Student: The target is GlpE, a thiosulfate sulfurtransferase from a Gammaproteobacteria bacterium, and the binder is a nanobody.

Target sequence: MNFTRISVEEAAELIRENPGTVQIADIRDDESFETRHIDSAVHLHNSNLPEFLEQGNLEEPLLVYCYHGNMSQSAAAFFAEQGFKQAFSIDGGFEAWELLKQQA

Starting nanobody: EVQLVESGGGVVQPGGSLRLSCAASGFTFSDSFMYWYRQAAGIERELIASISSKGRTRYVDSVKGRFTISRDNSENTMYLQMNSLRAEDTGLYYCAKLYLDSSGDLIFNPSRYYWGQGTLVTVSS

Structure prediction before any mutation:
């Protein structure tokens, strides 16, 4: 299986249209996540990755983001390989997400 | 030190069966997600089956119904039972586990896994 790149606008729409079902993973460092992150995102790190894989819903969308959208592509590819049927990497990462929120 | 040692490969005719083993050491096997990959000539390694720490199994479509992954936590060993083998199943079979350093950065590339040396399976007509 392969992953899909998604814009921040498309990611926001997906979250809005699927309340409570879209899974969101933030792969940034601890300080960045604690400062600000996408609502309902799980901060993913090595120690909780096994639990995330066990508890993840393979049938529902998974959005993965990093700072700028580069590292999250490799992460999304990994999750697609693990069986997530709709694994997305957010283009532009959290930086682009914040710009989108400023426009709203 | 993490070590993964595959065994059980060999030469079989189409329609035959083989059982591969992966002996694991150097980590808490019962807590680990374990994987079988294969690599045919001229092709990148492909995931073919996985088994979670709680025993949940997953398979790619090309092996579903023919291959069975299992684990024995008391023996620190993972298995791959391969039935109804076809010529296209020929390749080098690797076991793998996720590298999980709680103090390290998340890495999502081939170094994300520890790999065995591989065991060769040849299905010849």
């Amino acid at each position: 299986m392969n992953f899909t790149r998604i814009s921040v606008e498309e990611a926001a729409e997906l979250i809005r249209e699927n309340p409570g079902t879209v899974q969101i993973a933030d792969i940034r460092d601890d300080e960045s996540f604690e400062t600000r992150h996408i609502d309902s995102a799980v901060h993913l790190h090595n120690s909780n990755l096994p639990e995330f894989l066990e508890q993840g819903n393979l049938e529902e969308p998974l959005l993965v983001y990093c700072y700028h959208g580069n590292m999250s592509q490799s992460a999304a590819a990994f999750f697609a390989e693990q069986g997530f049927k709709q694994a997305f990497s957010i283009d532009g990462g959290f930086e682009a997400w914040e710009l989108l929120k400023q426009q709203a | 030190e993490v070590q993964l040692v595959e065994s059980g490969g060999g030469v079989v005719q189409p329609g035959g069966s083989l059982r591969l083993s992966c002996a694991a050491s150097g980590f808490t096997f019962s807590d680990s997600f374990m994987y079988w990959y294969r690599q045919a000539a001229g092709i990148e390694r492909e995931l073919i089956a996985s088994i979670s720490s709680k025993g949940r199994t997953r398979y790619v479509d090309s092996v579903k119904g023919r291959f069975t992954i299992s684990r024995d936590n008391s023996e620190n060993t993972m298995y791959l039972q391969m039935n109804s083998l076809r010529a296209e199943d020929t390749g080098l079979y690797y076991c793998a586990k996720l590298y999980l350093d709680s103090s390290g950065d998340l890495i999502f590339n081939p170094s994300r896994y520890y790999w065995g040396q591989g065991t060769l399976v040849t299905v010849s007509s």

Where do they meet?

Tutor: The site is mostly helical. The target offers hydrophobic side chains such as Pro50, Leu53 and Phe78, alongside polar Asn46, Glu54, Glu81 and Gln82. The nanobody reaches it with all three binding loops, the CDRs, and some framework. Every structure and outcome here is a computed prediction, with nothing measured experimentally. Numbering is sequential along each chain, and each mutant is compared with its parent, the best design so far.

Student: What does R58S do in the binder's CDR2?

Tutor: Computed binding goes down sharply. Arg58 rests against target Leu58 in the parent, and the mutant cannot be placed reliably. Serine is probably too short to reach that surface.

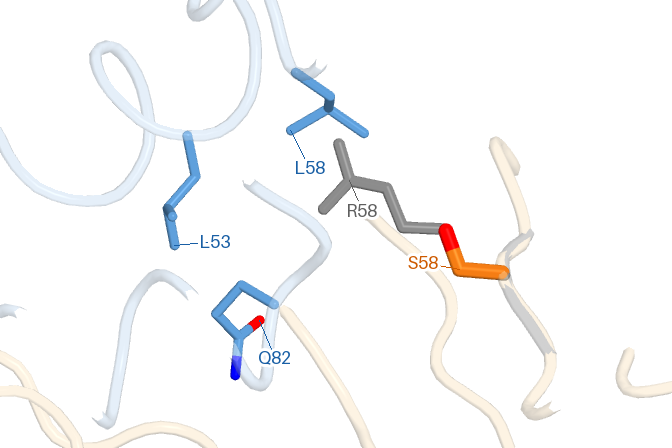
R58S overlaid on the parent's pose, with the old side chain gray, the new one orange, and target Leu53, Leu58 and Gln82 blue. Throughout, dashed lines are the polar contacts of just the one model drawn; a bond that most other predictions lack is treated as absent in the text.

Student: And R58N with F108S?

Tutor: The pair is expected to hurt. It replaces both the arginine beside target Leu58 and the CDR3 ring lying against target Ser74, Ala75 and Phe78. The mutant's placement is uncertain, and either loss could be responsible.

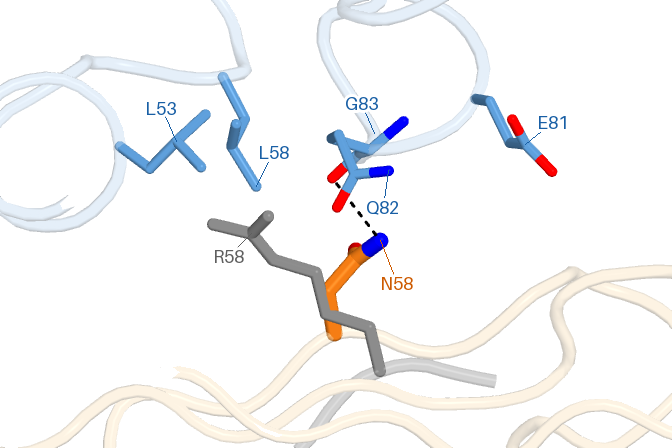
R58N near target Leu53, Leu58, Glu81 and Gln82.

Student: What about K54D and R58H, both in CDR2?

Tutor: That mutant underperforms badly in silico, with no dependable binding geometry. Binder Lys54 touches target Glu54 in the parent, so aspartate might bring charge repulsion, while histidine lacks arginine's reach. Their effects cannot be separated.

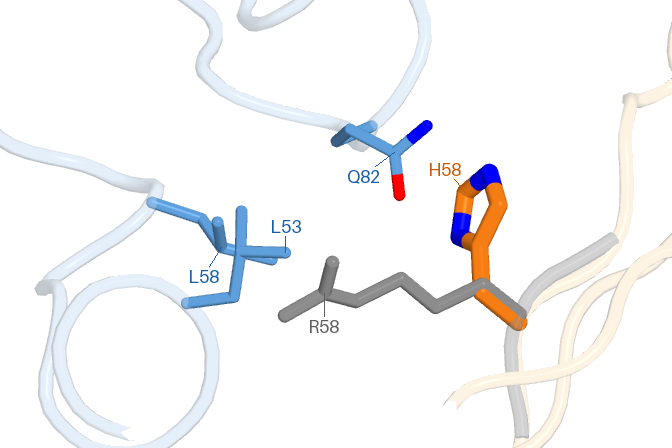
R58H overlaid on the parent's pose, with target Leu53, Leu58 and Gln82.

Student: In CDR3, how do L100V and Y113K fare?

Tutor: The predicted effect is negative. In the parent, Leu100 meets target Pro50 and Tyr113 hydrogen-bonds to target Gln82. A shorter valine and a flexible lysine may serve those roles poorly, but the mutant's pose is too uncertain to tell.

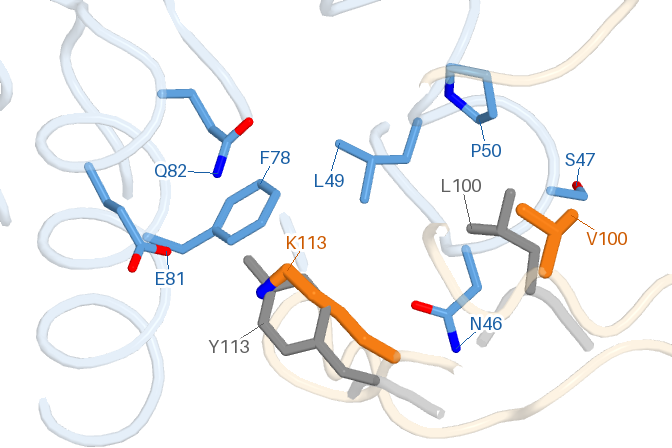
L100V and Y113K with target Asn46, Pro50, Phe78 and Gln82.

Student: What happens with Y35W and D105N?

Tutor: Computed binding stays about level, so the parent is kept. In CDR1, Trp35 preserves tyrosine's hydrogen bond to target Gln82 and adds contact with target Phe78. However, binder position 105 loses its faint contact with target Asn46, and binder Asp101 and Gly104 lose their backbone hydrogen bonds to it. Gains and losses may cancel.

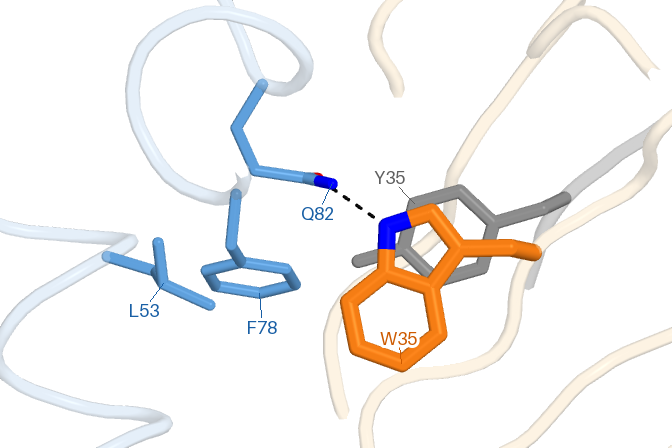
Y35W beside target Leu53, Phe78 and Gln82.

Student: How about R56K with S102P?

Tutor: This mutant outperforms in silico and becomes the parent. In CDR2, Lys56 keeps the hydrogen bond to target Glu54's backbone and also nestles against that residue. Pro102, like the serine before it, only grazes the target, though it may stiffen CDR3. Elsewhere, binder Arg58 gains a hydrogen bond to target Gly56's backbone, and binder Phe108 reaches target Phe79. Neither substitution can take sole credit.

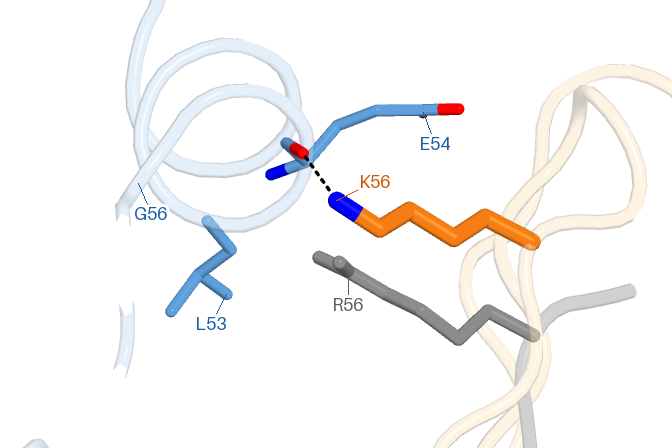
R56K beside target Leu53, Glu54 and Gly56.

Student: What do Y35Q and L106V do?

Tutor: The predicted effect is neutral, and neither is retained. Gln35 still hydrogen-bonds to target Gln82, without the ring's packing. Binder Leu106 spans target Ile27, Leu44, His45 and Asn46, whereas valine reaches only His45. Some packing here seems dispensable, or new contacts from CDR2 to target Glu54 may compensate.

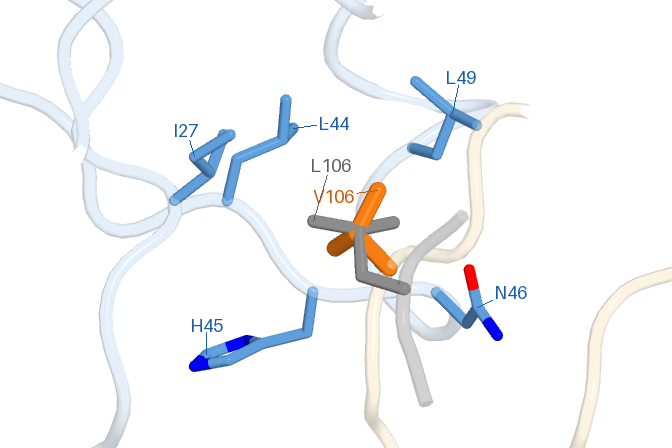
L106V with target Ile27, Leu44, His45 and Asn46.

Student: And F33P with L106I?

Tutor: Computed binding is essentially unchanged, so the parent stays. In CDR1, Pro33 keeps phenylalanine's contact with target Pro50 but loses Leu53. Binder Ile106 holds target Leu44 and His45 while releasing Ile27 and Asn46. Position 106 again appears to tolerate a different aliphatic side chain.

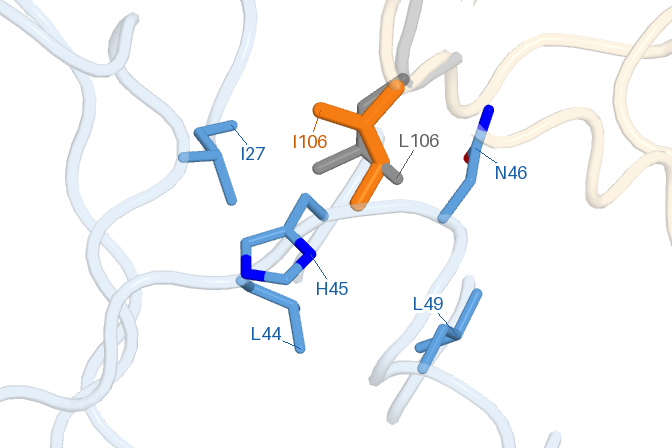
L106I with target Ile27, Leu44, His45 and Asn46.

Student: What does R58K do alone?

Tutor: It is expected to hurt. Like arginine, lysine touches target Leu58 and hydrogen-bonds to the backbone of target Leu53 and Gly56, and it even adds a bond to Glu54's backbone. Those local contacts don't explain the decline. Farther away, binder Leu100 and Arg112 lose contact with target Asn46, which may matter. Keeping the positive charge is apparently not enough.

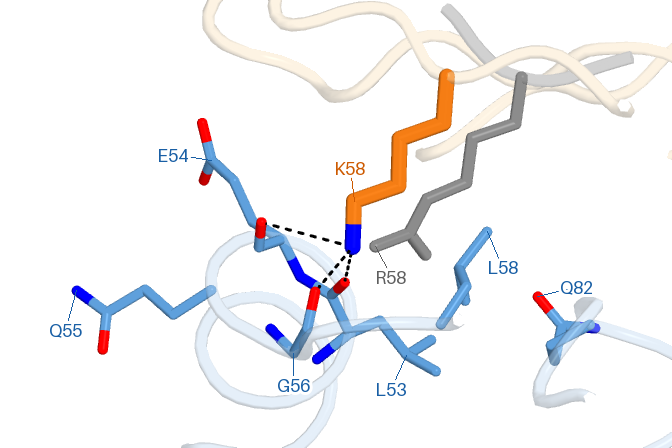
R58K among target Leu53, Glu54, Gly56 and Leu58.

Student: How does R58M with F108I compare?

Tutor: It underperforms in silico. Methionine's side chain cannot donate arginine's hydrogen bonds and only brushes target Leu58. Binder Ile108 keeps target Ala75 and Phe78 but loses the ring's contacts with Ile27, Ser74 and Phe79. Both substitutions plausibly contribute.

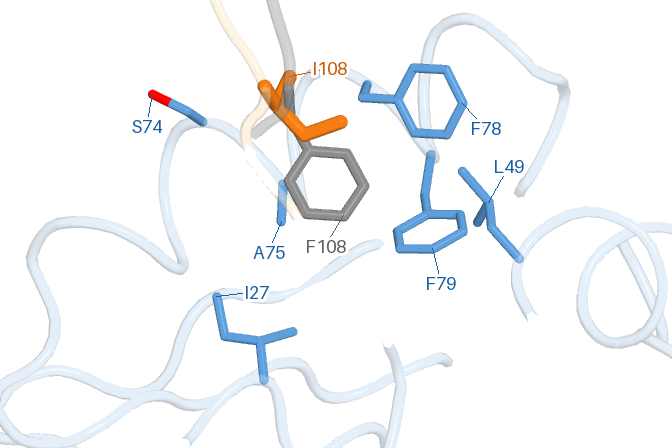
F108I with target Ile27, Ser74, Ala75, Phe78 and Phe79.

Student: What about D101K and Y113L?

Tutor: Computed binding goes down. Binder position 101 loses its backbone hydrogen bond to target Asn46, perhaps because the loop shifts. Leu113 has no hydroxyl, so tyrosine's bond to target Gln82 goes too. Either polar link could account for the drop.

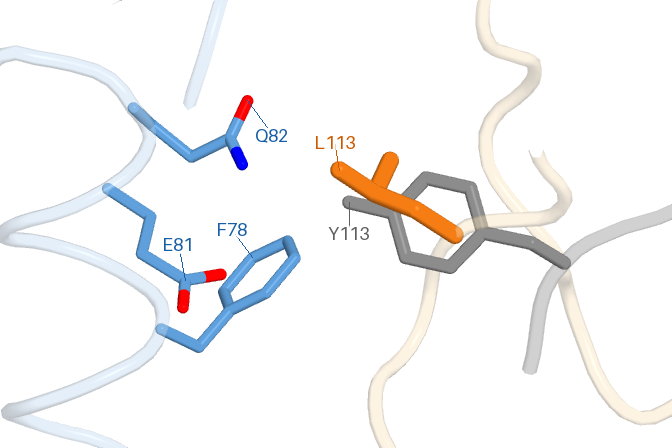
Y113L near target Phe78, Glu81 and Gln82.

Student: And K56R together with F108W?

Tutor: The predicted effect is negative. The restored Arg56 bonds to target Glu54's backbone but lacks lysine's packing there. Binder Trp108 still covers the target helix around Phe78, trading target Ile27 for Met71. The larger ring may fit less well, or the reversion may carry the cost.

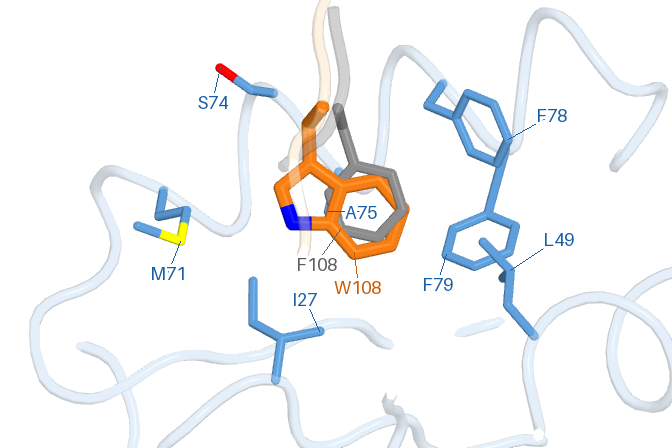
F108W among target Ile27, Met71, Ala75 and Phe78.

Student: What follows from L98S with F108I?

Tutor: They are expected to hurt greatly, and no reliable complex emerges. In the parent, Leu98 and Phe108 both press against target Phe78. Shrinking both, and making one polar, probably strips away much of CDR3's hydrophobic hold on that ring.

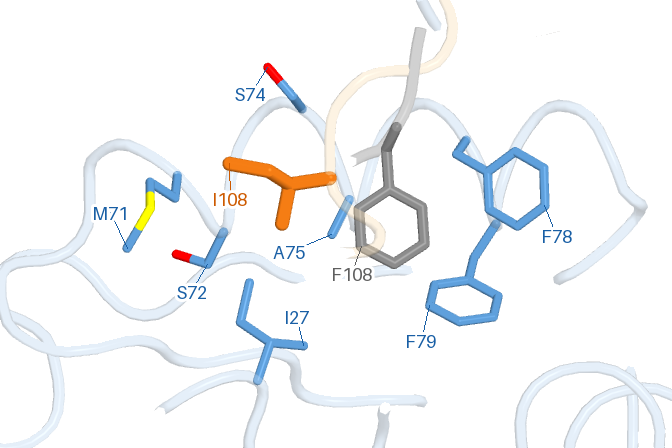
F108I near target Ile27, Ser74, Ala75 and Phe78.

Student: How do Y35R and K56N fare?

Tutor: Computed binding goes down steeply, leaving the pose unclear. The parent's Tyr35 bonds to target Gln82, and its Lys56 to target Glu54's backbone. Arginine may put an unwelcome charge near target Leu53 and Phe78, where uncharged tryptophan and glutamine seem tolerated. Asparagine may also be too short to replace lysine.

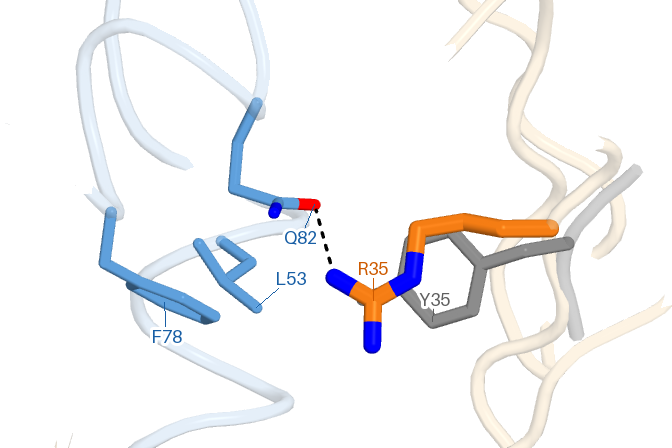
Y35R beside target Leu53, Phe78 and Gln82.

Student: What about Y99H and D105P in CDR3?

Tutor: The predicted effect is positive, and both pass into the new parent. The contacts don't explain it: binder position 99 has no persistent target contact before or after, and Pro105 keeps aspartate's backbone hydrogen bond to target Asn46. Binder Arg58 and Phe108 even lose their links to target Gly56 and Phe79, respectively. Proline might favor the loop's bound shape, but its effect is not isolated from histidine's.

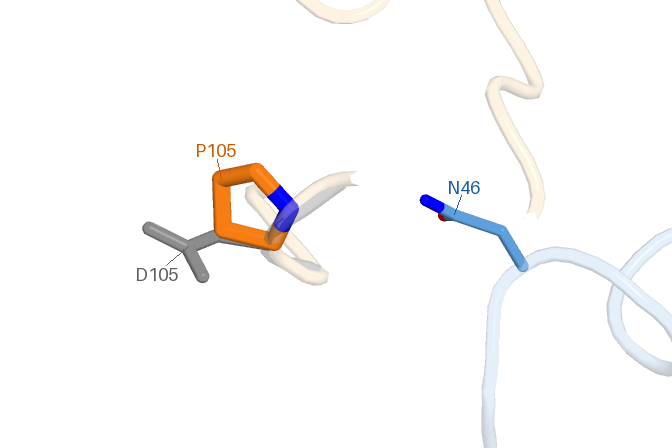
D105P next to target Asn46.

Student: And F33Y in CDR1?

Tutor: Computed binding goes up, and the substitution is kept. In this parent Phe33 touches only target Leu53, while Tyr33 covers Pro50 as well. Nearby, binder Ser52 gains packing with target Glu54, and binder Lys54 forms a salt bridge to it. The gain belongs to this substitution, perhaps because a ring with a polar tip suits the border between hydrophobic and charged surface.

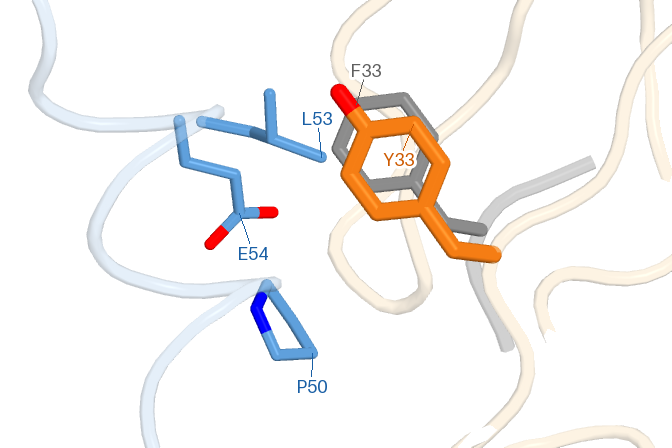
F33Y with target Pro50, Leu53 and Glu54.

Student: Which design is best overall?

Tutor: The one carrying F33Y, R56K, Y99H, S102P and D105P. It far outperforms the starting nanobody in silico, although confidence in its modelled interface is moderate.

Final nanobody: EVQLVESGGGVVQPGGSLRLSCAASGFTFSDSYMYWYRQAAGIERELIASISSKGKTRYVDSVKGRFTISRDNSENTMYLQMNSLRAEDTGLYYCAKLHLDPSGPLIFNPSRYYWGQGTLVTVSS

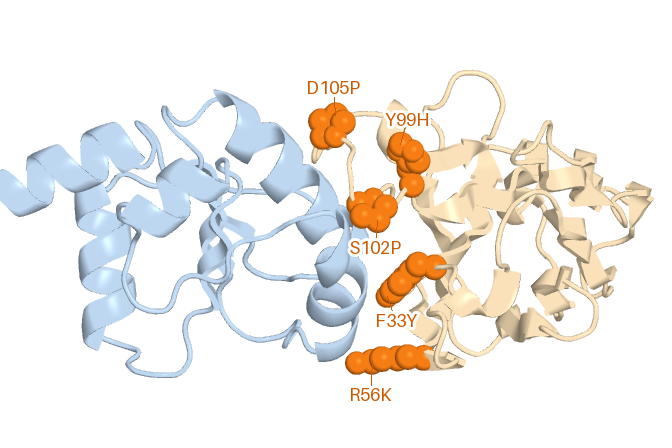
The final complex, with the target pale blue, the binder pale orange and the side chains that differ from the start as orange spheres.

Student: So what does this target want from a binder?

Tutor: The predictions favor a hydrophobic CDR3 supported by polar contacts. Binder Leu98 and Phe108 cover target Phe78, binder Leu100 meets target Leu49 and Pro50, and an aliphatic residue at binder position 106 lies against the target loop at His45. The CDR3 backbone hydrogen-bonds to target Asn46, and prolines at binder positions 102 and 105 appear in favorable pairs.

In CDR2, they favor arginine at 58, reaching target Leu58 and the backbone of Leu53, while the best design has lysines at 54 and 56 beside target Glu54. In CDR1, they favor tyrosine at 33 and an uncharged hydrogen-bonding residue at 35, facing target Gln82. Binder Tyr113 also bonds to that glutamine, and framework Tyr37 to target Glu81.

The clearest thing to avoid is replacing binder Arg58, since every mutant without it underperforms in silico, even with lysine. With less certainty, because the substitutions come in pairs, the predictions also disfavor shrinking binder Leu98, replacing Phe108 or Tyr113, and putting a positive charge at 35 or a negative one at 54.